# Designing a minibinder against a flavin reductase-like protein

How does a small helical protein engage a surface where hydrocarbon and charge are mixed together? Our target, a bacterial flavin reductase-like domain-containing protein, posed that problem. Its site placed leucine, valine and tryptophan among acids, arginines and polar loops, and covering a polar group generally costs energy unless something replaces its water.

The target sequence: MKQKEAILADSGWKERSIKEFSGSPSQRIGSDWMLITAGDVSKDKSSWNTMTASWGGLGVLWGRDVAFMFIRPSRQTYHLANASSLFTLSFFDESCRTALDLCGVKSGRDIDKASEAGLTPIVFGSGTAAGAVGFKEAKEIIVCRKLYTHDFDPSKFLDPVSIEKAYNGQDYHRMFIGEIISFQCH

The starting binder, 63 residues long: GFLSDKMLSGMSPKNRKEAIRLGDRAETLYAQMKAAKKAGDKARYKFLKEEMRKTAEKLMLFN

Computed backbone of the complex, before any changes:
Amino acid sequence: MKQKEAILADSGWKERSIKEFSGSPSQRIGSDWMLITAGDVSKDKSSWNTMTASWGGLGVLWGRDVAFMFIRPSRQTYHLANASSLFTLSFFDESCRTALDLCGVKSGRDIDKASEAGLTPIVFGSGTAAGAVGFKEAKEIIVCRKLYTHDFDPSKFLDPVSIEKAYNGQDYHRMFIGEIISFQCH
Amino acid sequence: GFLSDKMLSGMSPKNRKEAIRLGDRAETLYAQMKAAKKAGDKARYKFLKEEMRKTAEKLMLFN
Repeated sequence: MKQKEAILADSGWKERSIKEFSGSPSQRIGSDWMLITAGDVSKDKSSWNTMTASWGGLGVLWGRDVAFMFIRPSRQTYHLANASSLFTLSFFDESCRTALDLCGVKSGRDIDKASEAGLTPIVFGSGTAAGAVGFKEAKEIIVCRKLYTHDFDPSKFLDPVSIEKAYNGQDYHRMFIGEIISFQCH
Repeated sequence: GFLSDKMLSGMSPKNRKEAIRLGDRAETLYAQMKAAKKAGDKARYKFLKEEMRKTAEKLMLFN
């Protein structure tokens, strides 16, 4: 099954200051999880991909509000995240947790895990979020423009015994740092 | 399956074994959840959703 085509985001989305994003990133990312999404749907409304992520961060860097997302080269979303100028972090309430569970256990060559999980891909048509891909069922979408990427260097792990267990010498995450250019709430 | 061959090949033998076990369980749970939903078995569906949540939490350690 191919990716479902993204549809235009409806007028119910309202832009707010990122300072209104409440709750600890440890809770909101580490426990509630998020979908990280990348794509460029300007010519092909199905040219996007997503995955559940429980690793990430929100902060301030270079005088800008930023988000950090981490993607292994082995994930399908990796390729679109590298090719796209934008990425999004989508946050959901508890009613969508099964969808996040399903998107988190399905990986690699799986076709349209978001559609199988009952999620509707959307694209913002105008404003600062224009071109960003997210999901109709999300309560909050953080829209980021990429600023910097970096592959973890294993010689720099200062707690290598525990950290290297995540990698076994390969498939190190690429860190994506993006400026938060829009915070969309539903 | 649920896990890609590329992701599995990059894991230590111990982590690969555990990831395969969890991925197989998730695939089984997903099939059972679909069957329970089709049958209208709400109690079984709710039980299977919780088992899937636990399985997903463990797999996300390989995030």

All structures and outcomes here were computed, and none was confirmed by experiment. In each round, a script made substitutions in the parent, meaning the best binder up to that point.

## Round 1: M33Q/F62Y

Once M33Q/F62Y was made, the predicted interaction with the target was undermined. Binder M33 had grazed target T98, whereas glutamine found no stable partner. Binder Y62 kept the backbone hydrogen bonds to target R72 and R75, so its hydroxyl added no evident contact. These small changes did not explain the loss, and the starting design remained the parent.

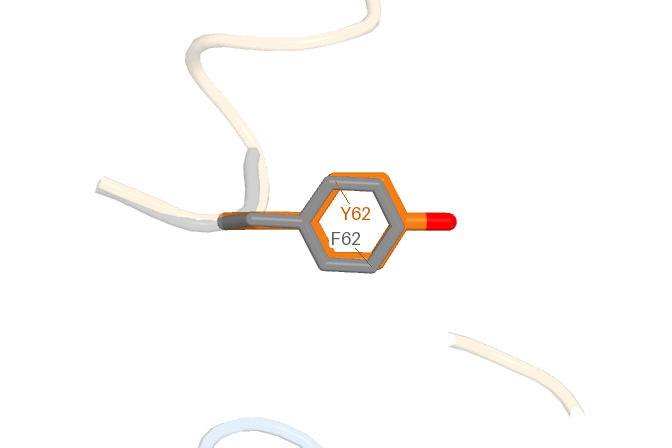
F62Y, with the old side chain gray and the new one orange; target residues, blue in close-ups, were too distant to draw here. Throughout, dashed lines are the polar contacts of just the one model drawn; the discussion ignores those that don't recur across predictions.

## Round 2: F2W/M52F

Predicted binding after F2W/M52F improved. Binder W2 preserved the packing on target V105 and K106 and the backbone pairing with S107, while also reaching L102. Binder F52 exchanged methionine's contact with target V105 for T98, D101 and L102. Broader aromatic surfaces plausibly covered this target helix better, although neither substitution could be credited alone. Both were carried forward.

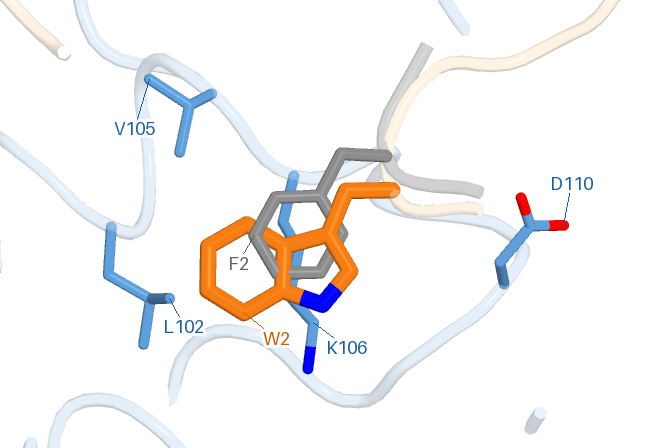
F2W beside target L102, V105, K106 and D110.

## Round 3: S9Y/Y30L

The computed verdict on S9Y/Y30L was that binding worsened greatly. Binder Y9 gained packing and hydrogen bonds at target Q170, which serine had only brushed. But binder Y30 had rested against target L102 and E116, and leucine scarcely reached either. Losing that ring may have outweighed the gain. The parent stayed.

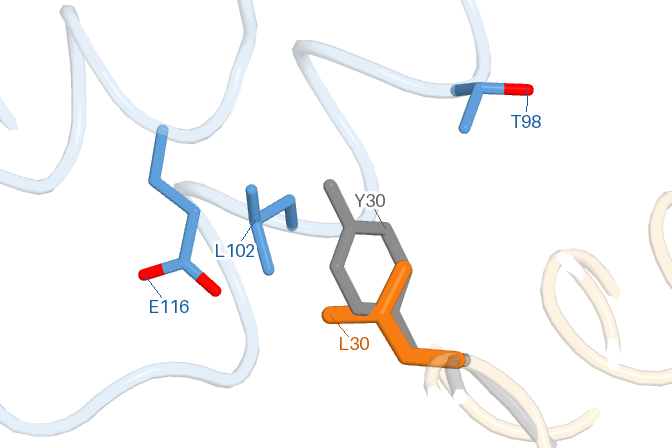
Y30L beside target T98, L102 and E116.

## Round 4: S9G/F52L

Consider S9G/F52L, which sharply weakened predicted binding. Binder G9 made a backbone hydrogen bond to target Q170. Binder L52 held on to target D101 but gave up T98 and L102, and neighbouring binder R53 lost its packing on target D101. Leucine may have been too small, though glycine could also have loosened the binder's first helix. Neither was kept.

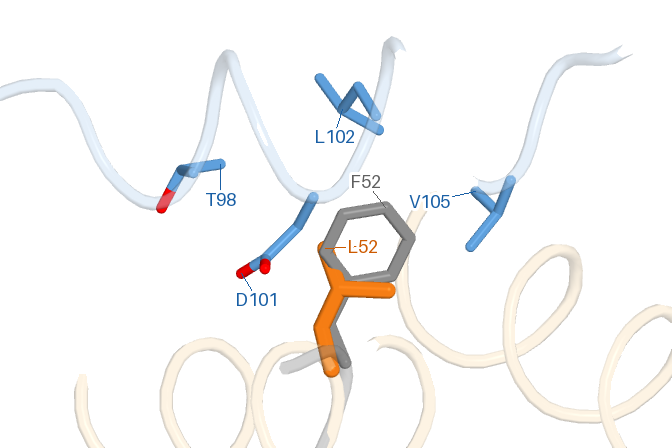
F52L beside target T98, D101, L102 and V105.

## Round 5: M7F/Y30W

With M7F/Y30W in place, the modelled interaction was strengthened. Binder M7 had lain against target R75, and phenylalanine engaged both R72 and R75; aromatic faces often suit arginine's flat, charged group. Binder W30 retained target L102 and E116, added T98, and hydrogen-bonded to E116, as an indole NH can with a carboxylate. Either or both could have helped, and the pair entered the parent.

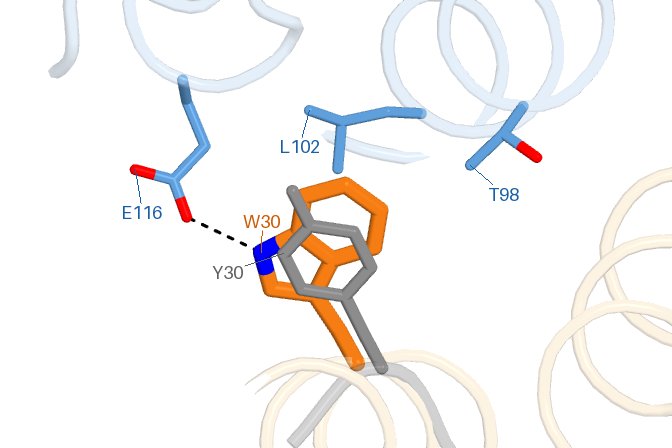
Y30W beside target T98, L102 and E116.

## Round 6: G10T/K34H

Predicted binding after G10T/K34H remained comparable. Where glycine had made only glancing contacts, binder T10 formed hydrogen bonds to target N168, Q170 and D171. Binder H34 lost lysine's faint contact with target E116. Perhaps the new bonds merely replaced bonds to water. The parent was retained.

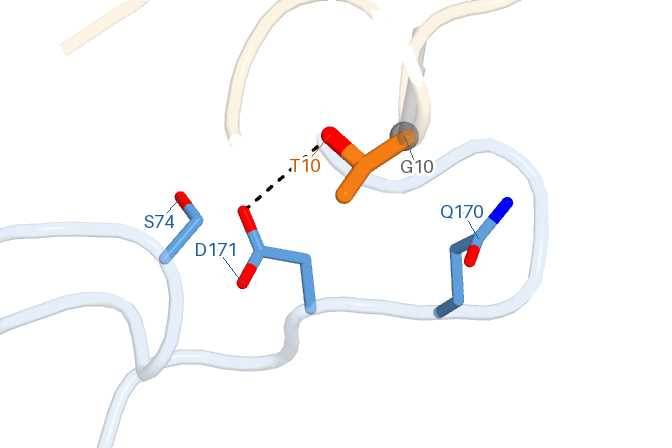
G10T beside target S74, Q170 and D171.

## Round 7: K34V/R53N

For K34V/R53N, the prediction was much weaker binding. Binder R53 had formed a salt bridge with target E94 and packed along R97 and D101. The shorter, neutral asparagine offered only a hydrogen bond to target T98. Binder V34 lost the same marginal contact as histidine had, so the missing arginine was the likelier cause, despite its proximity to positive target R97. Both were discarded.

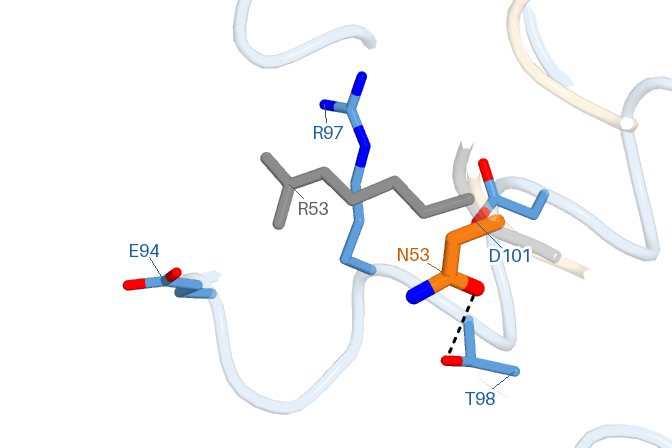
R53N beside target E94, R97, T98 and D101.

## Round 8: F7L/F52Y

Take F7L/F52Y, which markedly worsened modelled binding. Binder L7 kept target R72 but lost R75. Binder Y52 still met target D101 and L102 and added V105. A hydroxyl may have been costly to bury there, or the ring at binder position 7 may have been missed; the contacts did not settle it. The parent stood.

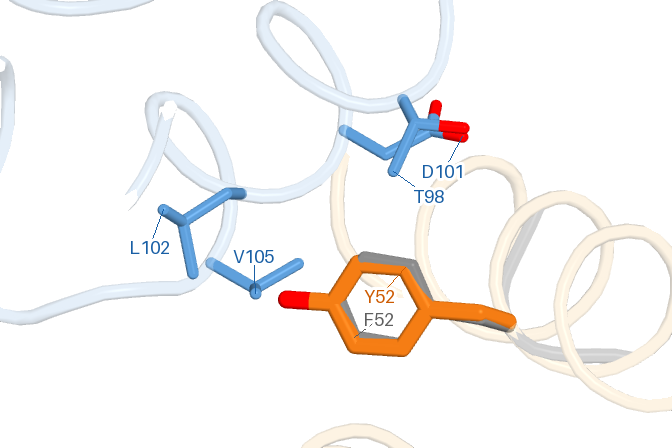
F52Y beside target T98, D101, L102 and V105.

## Round 9: L3I/M11F

Once L3I/M11F was introduced, the predicted interaction weakened. Binder I3, like leucine, only skimmed target V105. Binder F11 leaned on target R72, whereas methionine had brushed N168. Nearby hydrogen bonds appeared, while binder S12 lost its packing on target N168. The loop may have shifted, but no clear cause emerged, and the pair was dropped.

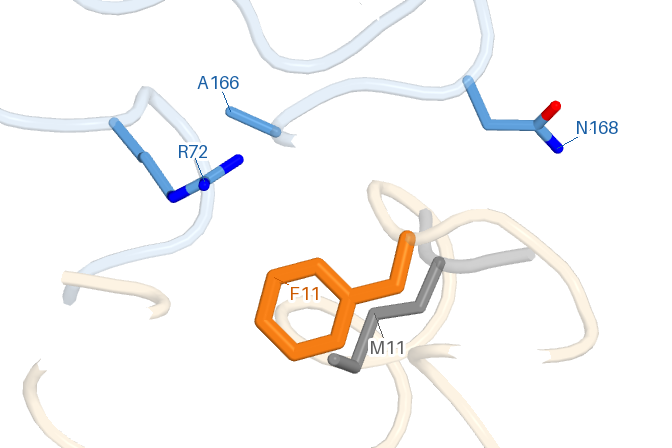
M11F beside target R72, A166 and N168.

## Round 10: K6E/G10K

Computed binding after K6E/G10K stayed about the same. Binder E6 remained against target S74 but lost lysine's hydrogen bond to the P73 backbone. Binder K10 gained packing on target Q170 and D171 and a backbone hydrogen bond to Q170. Both positions may have been tolerant, or their effects may have cancelled. Neither substitution was adopted.

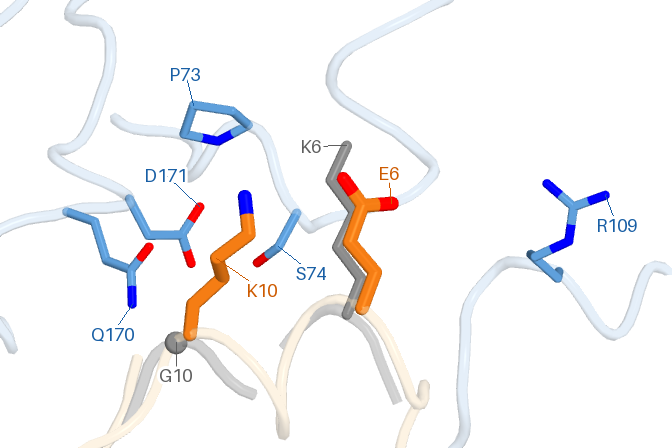
K6E/G10K beside target P73, S74, R109, Q170 and D171.

## Round 11: K6R/F62V

The modelled verdict on K6R/F62V was worse binding. Binder R6 reproduced lysine's contacts. Binder V62, however, lost the backbone hydrogen bond to target R72, and binder N63 lost its own to target H173. Valine branches close to the backbone and is a poor helix former, so it may have unsettled the binder's tip. The parent was unchanged.

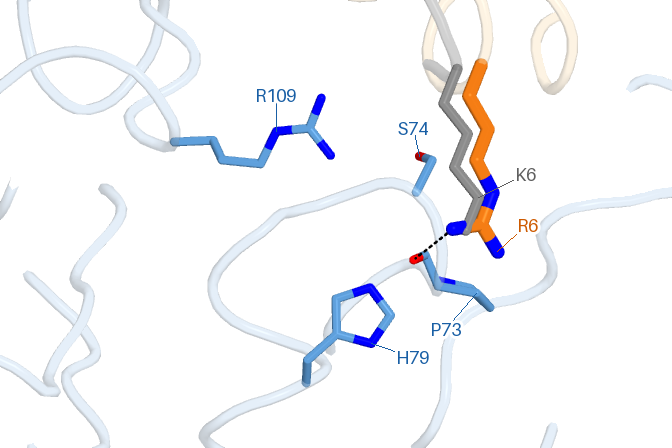
K6R beside target P73, S74, H79 and R109.

## Round 12: K6E/F7M

Now consider K6E/F7M, which left predicted binding roughly level. This time binder E6 traded the hydrogen bond to target P73 for a salt bridge with R109. Binder M7 kept target R75 but released R72, while binder F62 regained a backbone hydrogen bond to target R75. Gains and losses may have balanced, and the parent stayed.

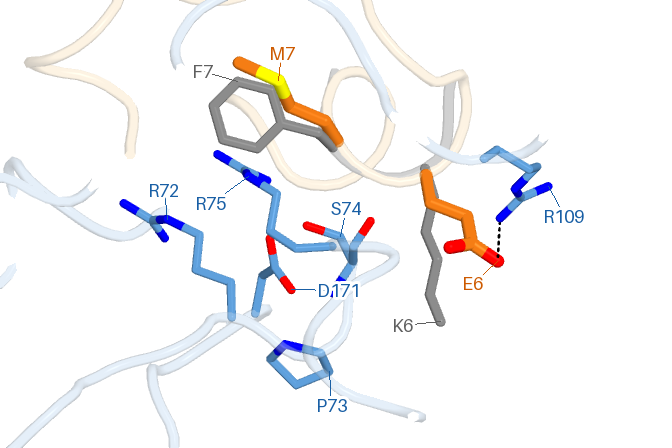
K6E/F7M beside target R72, P73, S74, R75 and R109.

## Round 13: F7M/F52M

Once F7M/F52M restored both methionines, the computed interaction was severely undermined. Binder M7 again lost target R72, while binder M52 lost target L102 and hardly reached D101. Because F7M had been tolerated alongside K6E, suspicion fell mainly on removing the ring at binder position 52. Both were rejected.

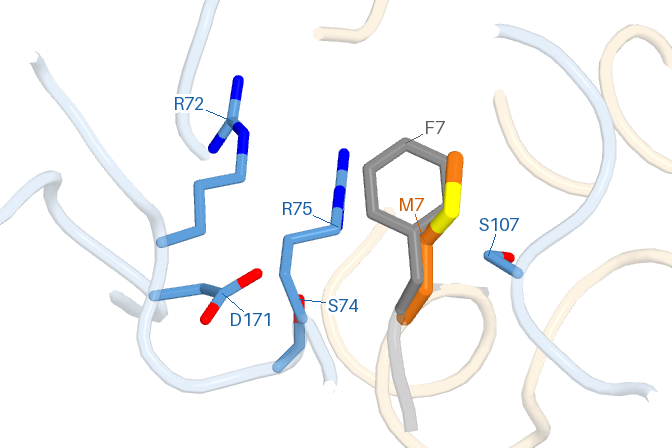
F7M beside target R72, S74, R75, S107 and D171.

## Round 14: L3M/L59F

Expected binding after L3M/L59F remained comparable. Binder M3 stayed at the fringe of target V105 and S107. Binder F59 kept leucine's contact with target V105 and added G104. There seemed to be room for a ring but little reward for it, and the pair was not carried forward.

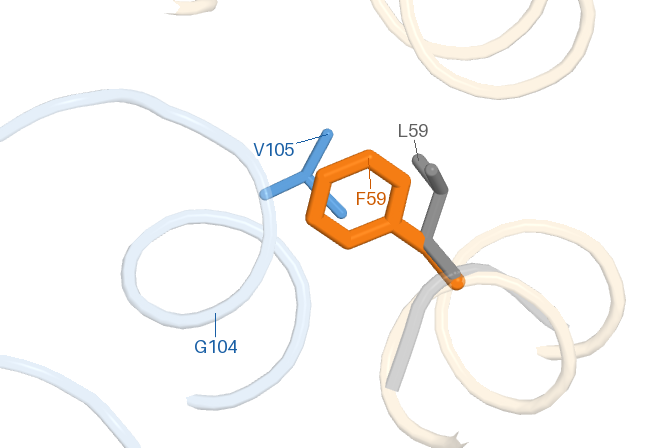
L59F beside target G104 and V105.

## Round 15: S12A/N63Q

For S12A/N63Q, the prediction was steady binding. Binder A12 loosened serine's contact with target N168. Binder Q63, one methylene longer than asparagine, kept the existing contacts, reached target A53, and added hydrogen bonds to the target backbone at S54 and W55. The richer network brought no clear net benefit, so the parent remained.

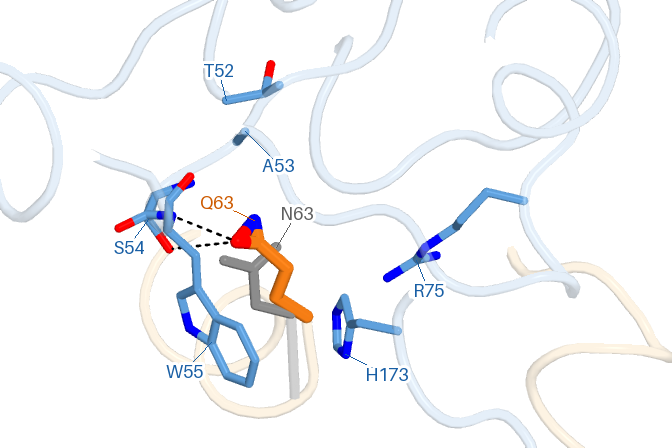
N63Q beside target T52, A53, S54, W55, R75 and H173.

## Round 16: S9T/L59A

Take S9T/L59A, which worsened predicted binding. Binder T9 settled against target D171, where serine had grazed Q170, and binder F7 shifted away from target R72. Binder A59 surrendered most of leucine's contact with target V105. Since phenylalanine had been tolerated there, alanine may simply have been too small, though the shift around the first helix could also have mattered. Neither was kept.

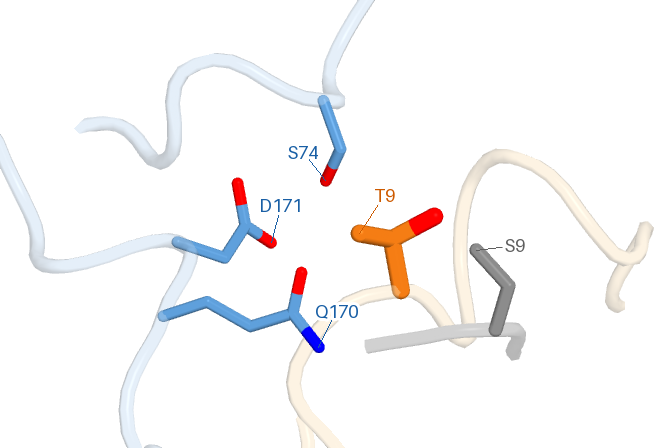
S9T beside target S74, Q170 and D171.

## The resulting design: F2W/M7F/Y30W/M52F

The best design overall combined the substitutions of rounds 2 and 5. It was predicted to bind far better than the start, with a confidently modelled interface.

Its sequence: GWLSDKFLSGMSPKNRKEAIRLGDRAETLWAQMKAAKKAGDKARYKFLKEEFRKTAEKLMLFN

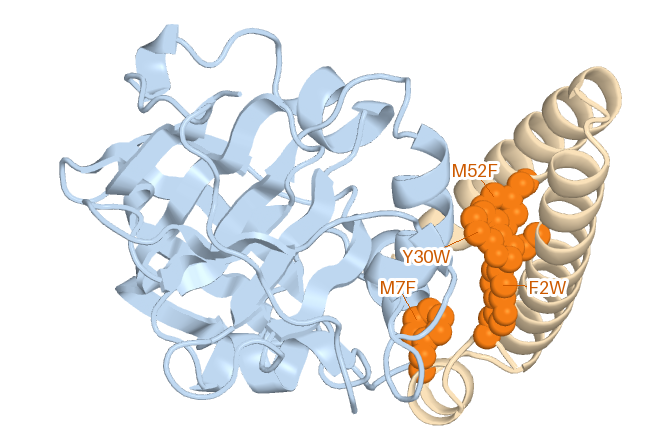
The whole final complex, with the target pale blue, the binder pale orange and the F2W/M7F/Y30W/M52F side chains as orange spheres.

So what did this target want from a binder? Substitutions always came in pairs, so preferences at single positions remained inferences. The predictions favored aromatic cover around target L102, supplied by binder W2, W30 and F52, with W30 also bonding to target E116. They favored a long, positive side chain at binder position 53, facing target E94, and a hydrophobe of at least leucine's size at binder position 59, over target V105. Binder F7 suited target R72 and R75, although methionine served alongside K6E.

Binder M60, on the patch around target W33, and binder E57, paired with target R97, also carried contacts but were never varied. At the binder's tip, the models favored F62 and either amide at position 63, with their backbone hydrogen bonds intact.

The predictions argued against leucine at binder position 30, any tested replacement for F52 or F62, asparagine at 53 and alanine at 59, as well as the L3I/M11F pair. Extra contacts with the target loop from N168 to D171 never came with a clear predicted gain.